# Variants of a minibinder against an NYN domain-containing protein

The target is an NYN domain-containing protein from unclassified Elusimicrobiota.

Target sequence: MKRFSTKPTVYLIDGSNFSLRFWERASGESADELERAFLGWLGELARTATLRPSCFRVVFDGPYRKPFATGSAITVYYSDNEPADEMLVERGYFMEREGIRAIIVTSDNGLRDRASAEGVKTMTCETFRALADAELRKESR

Starting binder sequence: QAALMAQYPEEEQQSVRDVGFDAFRVIKRWRAAGRPFRSPEDLLDDVLESVERHRVPVPDDPAERRELVIEAAAAVLQ

Computed backbone of the complex, before any changes:
């Protein structure tokens, strides 16, 4: 995928998987600091011309905790006592059933295999990051 | 389902979809457990619990909330 679609899309993001990859080895930051940085960065992306028609549903592992303030384009969920990957696949399937374009963002190969078996599109965190960086560079001009 | 969504303003359409997702998961769990149900009303308490646990935005009025949940569950069952 060379660039983001201009079609309205729901990006279903494996937040725990992504935030660790986003900040891995950069610092000894806490999980909360990594989540905040990721959501702030995602907010910048959501305001770009290409991604403004789209929205983001981010799932983090673990119990509910009050999320950091985000714009209306970003919704944060917590998996609580069930696997986050189950929530992501089920939500992707439901979105597609409803006629809503959805893409699961994760680098977990098991999750991508399960999503593909349900007919749900996926994108790796690395691909998403590269496309996002390109969009943000365009908007900085 | 398009007709149901068209009844609601844009912000409420997102809430209807999110309630529908919670209803979808409850139905899946009941079927996996072999629990029978005859109508969407049978699922109401479980869907409301799921909606509250996930902080899904719903109407403040209890009667409107219950009606939304029943309609969302009915739509999933189609």

All structures and binding effects here are computed, and only experiments could confirm them.

1. Provided F24L and R25M are present, the binder's hold on the target is predicted to loosen. These swaps remove a ring and a positive charge from the binder's second helix. Neither this variant nor the start docks convincingly, so contacts cannot explain the difference. The start remains the reference.

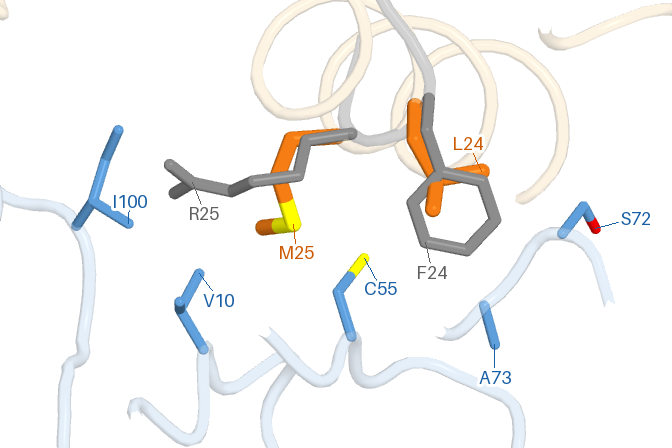
F24L and R25M near target Val10, Cys55, Ser72, Ala73 and Ile100, with the old binder laid onto the new pose (old side chains gray, new orange, target residues blue). Throughout, dashed lines are the polar contacts of just the one model drawn; the description keeps to bonds found in a majority of the models.

2. In the R17F variant, predicted binding is far stronger than in the reference. The binder now takes a definite position, with Phe17 on helix 2 resting against target Phe94, Met95, Glu98 and Ile100. This largely hydrophobic patch probably suits a ring much better than a charged guanidinium. The variant becomes the reference.

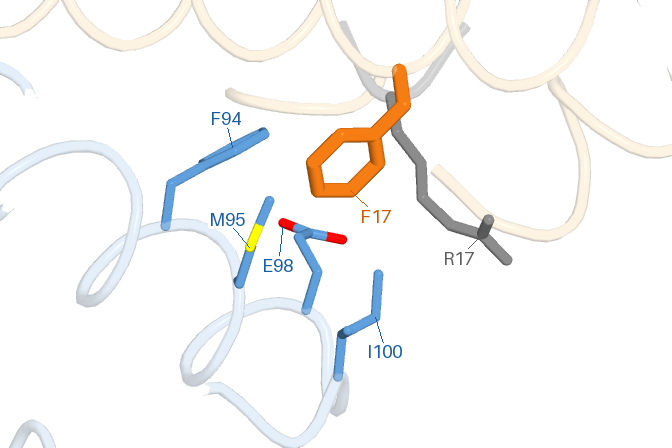
R17F with target Phe94, Met95, Glu98 and Ile100.

3. R25K comes out as a large regression from the reference in modelled binding. Binder Arg25 forms salt bridges to target Glu82 and Glu90, whereas with lysine the binder has no reliable placement. The charge is conserved, so arginine's reach and forked head are probably what matter.

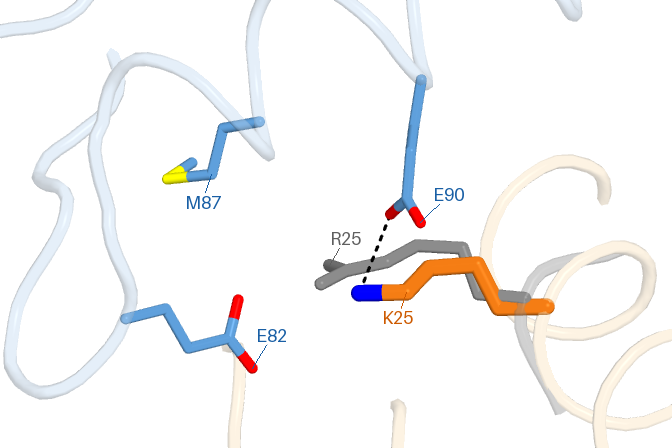
R25K with target Glu82, Met87 and Glu90.

4. If Q14E is made, the binder is expected to bind about equally well. Its Gln14 lies against target Arg57 and Thr75 and hydrogen-bonds to both. Glutamate keeps the bond to Thr75 and forms a salt bridge with Arg57, perhaps gaining only what it costs to desolvate the charge. The reference keeps glutamine.

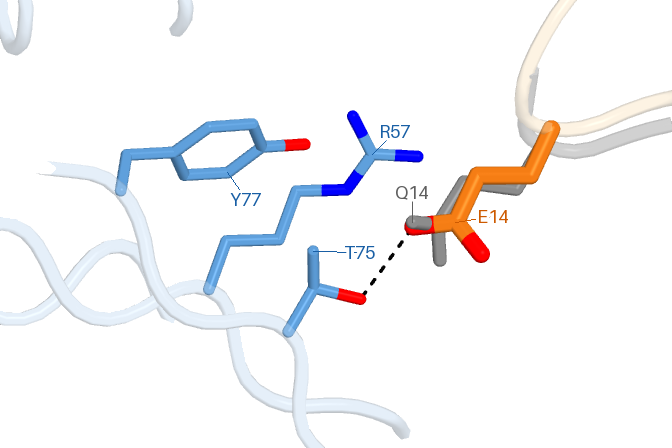
Q14E with target Arg57, Thr75 and Tyr77.

5. With Q14A and H54N present, the binder's predicted hold stays about the same. Its Ala14 only grazes target Arg57 and Thr75, and its Asn54 finds no lasting partner where histidine hydrogen-bonds to target Glu82. Neither original side chain seems essential, although the swaps could offset each other. Neither is carried forward.

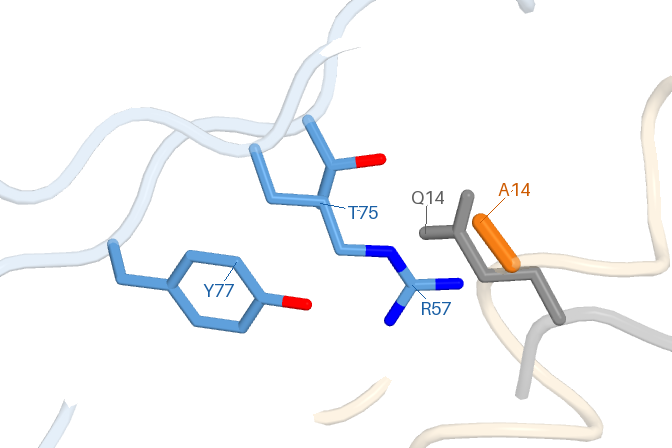
Q14A with target Arg57, Thr75 and Tyr77.

6. In the R55M variant, computed binding is about as strong as in the reference. Arginine and methionine at this binder loop position both lean on target Tyr64, suggesting that the contact depends on side-chain bulk more than charge. The reference is unchanged.

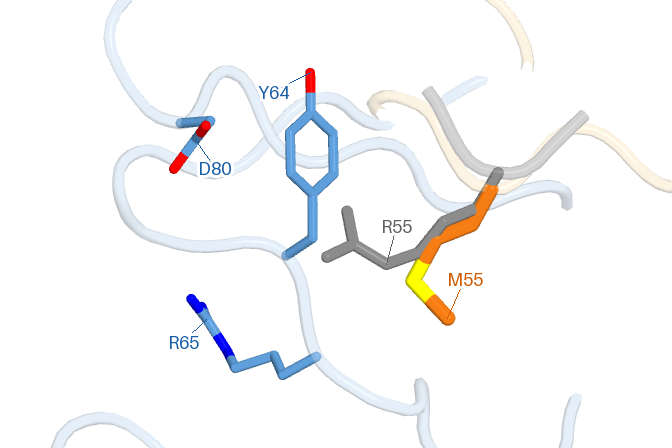
R55M with target Tyr64, Arg65 and Asp80.

7. R53Y is predicted to be a step back from the reference. Binder Arg53, on helix 3, only brushes target Asp80, while tyrosine sits against it. Closer packing may not repay the loss of a positive charge beside an acid. The salt bridge from binder Arg29 to target Glu90 also goes, but variant 5 loses it with no net penalty.

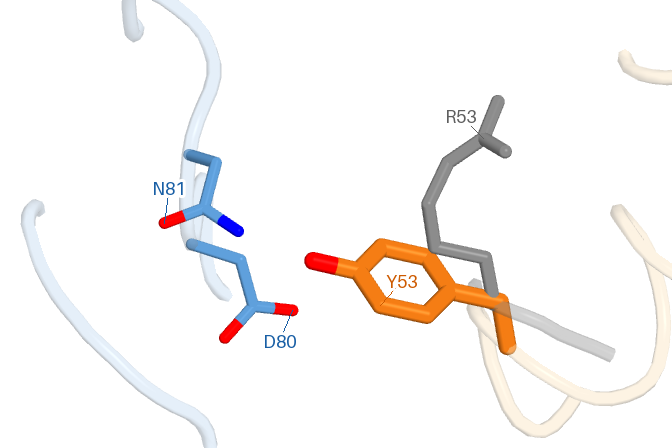
R53Y with target Asp80 and Asn81.

8. If D18I is made, the binder is predicted to bind far worse. Its Asp18 hydrogen-bonds to target Tyr77 and pairs with the charge of target Arg91. Isoleucine can do neither, which probably explains why the model no longer settles on a binding mode.

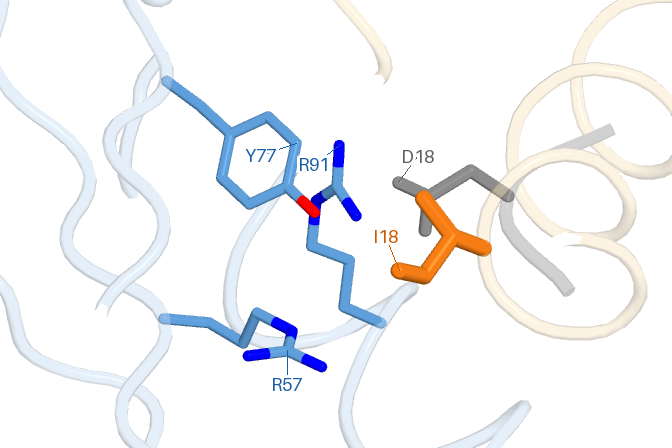
D18I with target Arg57, Tyr77 and Arg91.

9. Provided Q1K is present, the binder's modelled hold loosens sharply. Its Gln1 lies against target Phe94 and Glu98, with a backbone hydrogen bond to the latter. Lysine keeps no stable contact, despite the prospect of an acidic partner. A neutral amide may simply fit this edge of the hydrophobic patch better.

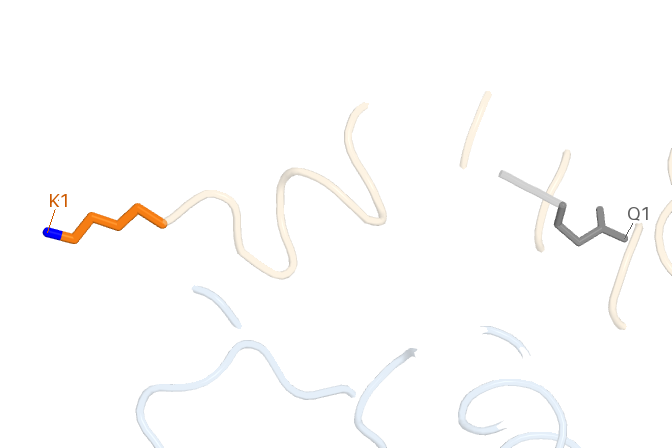
Q1K with the old binder laid onto the new pose and no target residue near enough to draw.

10. In the variant with Q14E and R55G, predicted binding is weaker than in the reference. Binder Glu14 again pairs with target Arg57, but Gly55 has little contact with target Tyr64. Since Q14E alone is neutral, the likely cause is the glycine, which removes packing and may make the loop more flexible.

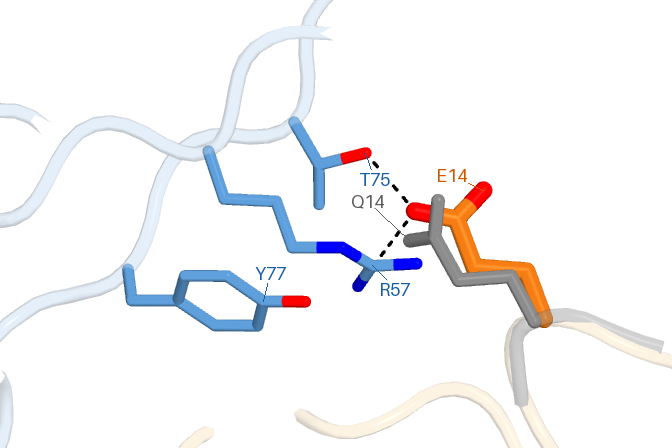
Q14E in the double variant, with target Arg57, Thr75 and Tyr77.

11. F17Y registers as a large predicted regression from the reference. The binder's ring still meets target Phe94 and Met95, but trades Glu98 and Ile100 for Arg57. The only addition is a hydroxyl, so the patch seems to accommodate a polar tip poorly.

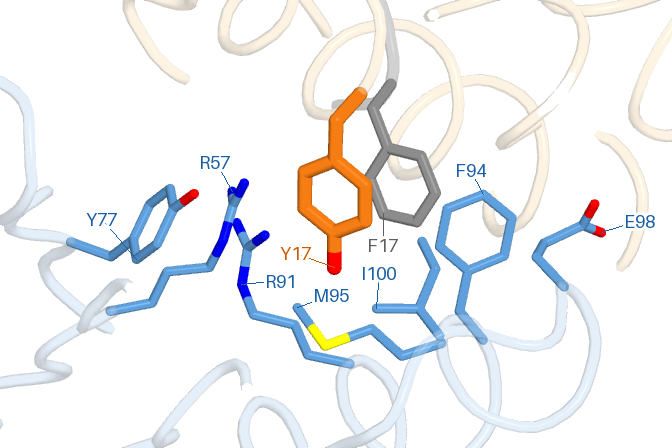
F17Y with target Arg57, Phe94, Met95, Glu98 and Ile100 among the residues drawn.

12. If F21Y and V76Y are made, the binder is expected to bind worse. Its Tyr21 keeps the ring's contacts with target Glu90, Arg91 and Phe94 and adds a hydrogen bond to Glu90. On helix 4, Tyr76 hydrogen-bonds to target Glu98, where valine has a backbone bond to target Arg97. Meanwhile, binder Gln1 loses its Phe94 contact and its bond to Glu98, and binder Asp18 its bridge to Arg91. Those losses may outweigh the gains, though neither swap can be singled out.

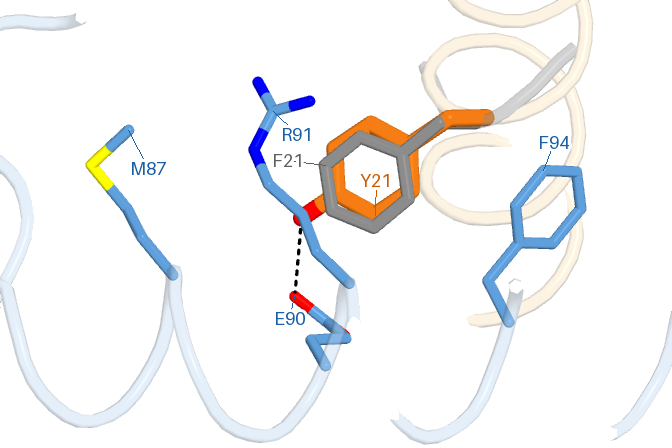
F21Y with target Met87, Glu90, Arg91 and Phe94.

13. With F24M present, the binder's hold is predicted to loosen greatly. Its Phe24, on helix 2, nestles against target Tyr93 and Phe94, and with methionine the docking becomes uncertain. A flexible chain is probably a poor substitute for a flat ring against these aromatics.

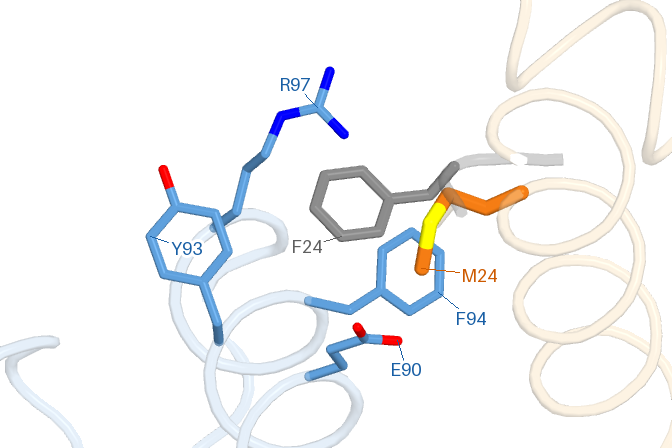
F24M with target Glu90, Tyr93, Phe94 and Arg97.

14. In the F24I variant, computed binding is far weaker than in the reference. The ring that meets target Tyr93 and Phe94 is again gone, and again no dependable complex emerges. Isoleucine is hydrophobic but shorter and branched, so hydrophobicity alone appears insufficient.

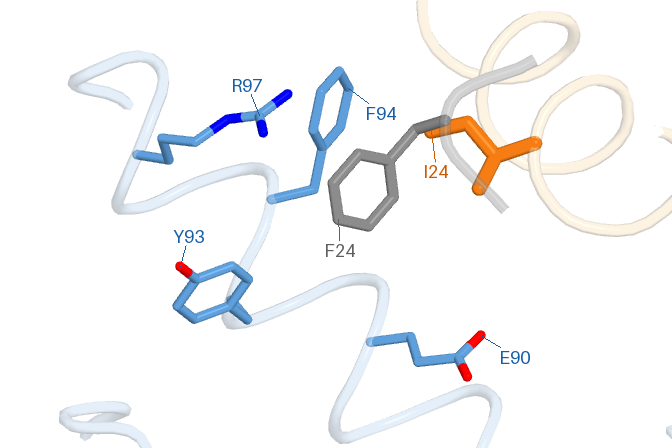
F24I with target Glu90, Tyr93, Phe94 and Arg97.

15. F24Y amounts to a predicted regression from the reference. Tyrosine retains the contacts with target Tyr93 and Phe94, which may be why it costs less than methionine or isoleucine. The bridge from binder Arg29 to target Glu90 is lost, but the contacts do not clearly explain the penalty.

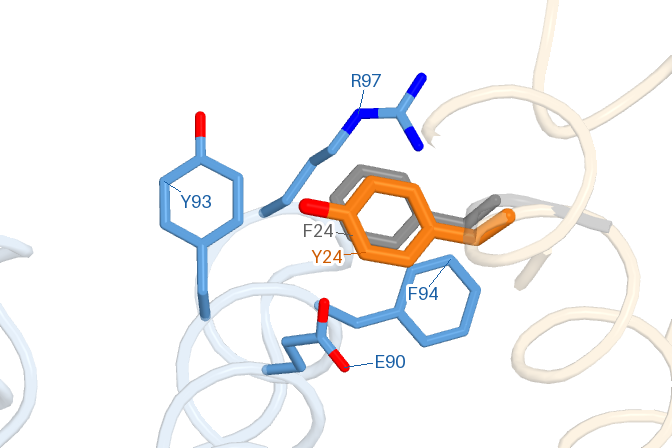
F24Y with target Glu90, Tyr93, Phe94 and Arg97.

16. If H54F is made, the binder is predicted to bind better. This helix 3 position gives up its hydrogen bond to target Glu82 and lays a ring against target Ser79 and Met87. Binder Arg29 now bridges to Glu82, and binder Arg53 rests against it too. Both the nonpolar packing and this rearrangement plausibly help. The variant, carrying R17F and H54F, becomes the reference.

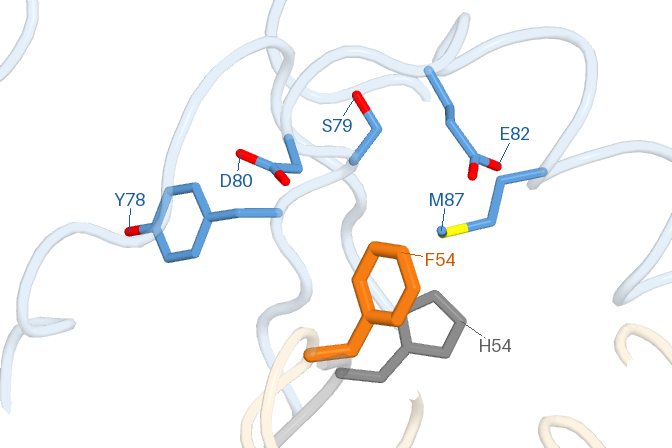
H54F with target Tyr78, Ser79, Asp80, Glu82 and Met87.

17. Provided K28N and F54R are present, the binder's hold is expected to loosen markedly. Its Lys28, on helix 2, forms a salt bridge with target Glu90, whereas asparagine has no consistent partner. Binder Arg54 replaces the ring on target Ser79 and Met87 with a positive charge near target Arg91. The lost bridge, lost packing and repulsion could all contribute.

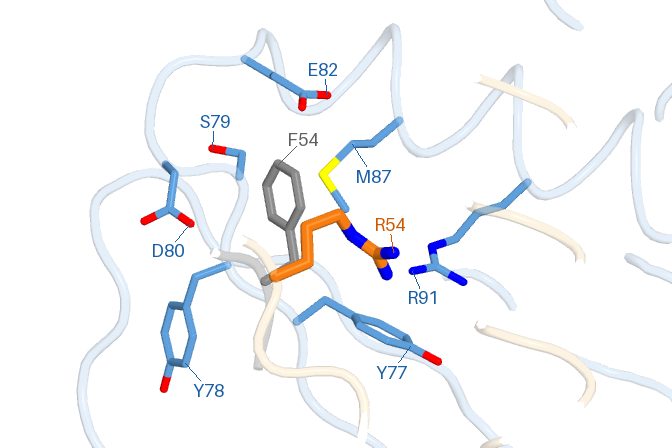
F54R with nearby target residues, including Ser79, Glu82, Met87 and Arg91.

18. In the variant with D22Y and R55Y, modelled binding is stronger than in the reference. On binder helix 2, Asp22 makes no persistent contact, but Tyr22 reaches target Arg91 with a hydrogen bond. Binder Tyr55 keeps the contact with target Tyr64, now between two aromatics, and binder Phe24 picks up target Arg97. Either swap could supply the gain, and both are kept.

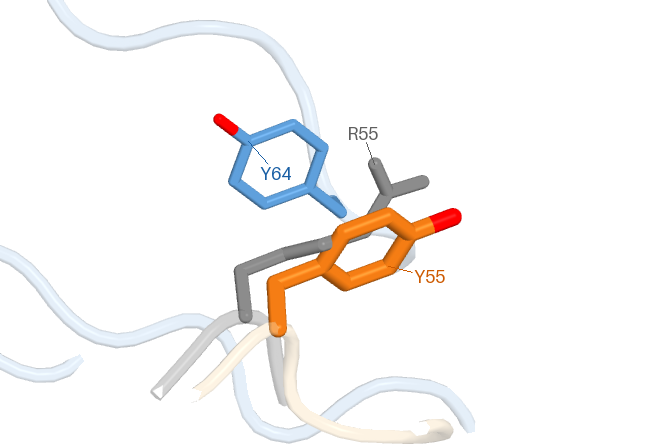
R55Y with target Tyr64.

The best design overall carries R17F, D22Y, H54F and R55Y. It is predicted to bind far better than the start, through a confidently modelled interface.

Final binder sequence: QAALMAQYPEEEQQSVFDVGFYAFRVIKRWRAAGRPFRSPEDLLDDVLESVERFYVPVPDDPAERRELVIEAAAAVLQ

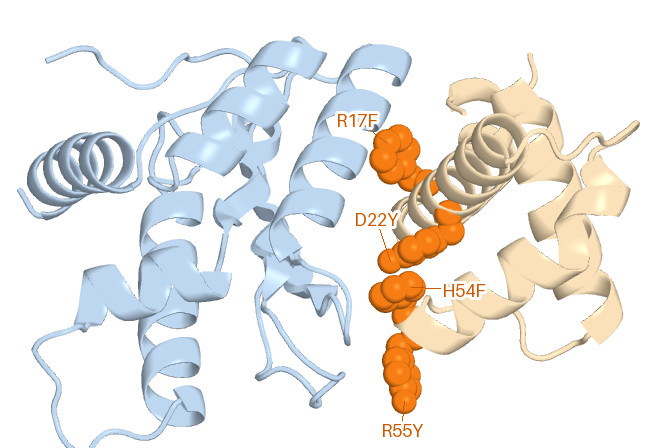
The final complex, with the target pale blue, the binder pale orange and side chains that differ from the start as orange spheres.

The predictions favor a binder that presents phenylalanines at 17, 21 and 24 around target Phe94, although position 21 is never varied alone. Beside those rings they favor specific polar partners: binder Asp18 for target Tyr77 and Arg91, Arg25 for target Glu82 and Glu90, and Gln1 at target Glu98. Further along, they prefer binder Arg53 near target Asp80 and Glu82, Phe54 against target Met87, and a substantial side chain at 55 against target Tyr64. Tyrosines at 22 and 55 are favored as a pair, while position 14 is tolerant.

The changes they argue against are non-aromatic residues or added hydroxyls at 17 and 24, lysine at 1 or 25, isoleucine at 18 and tyrosine at 53. Glycine at 55 and a positive charge at 54 also look unfavorable, though that evidence comes only from paired swaps.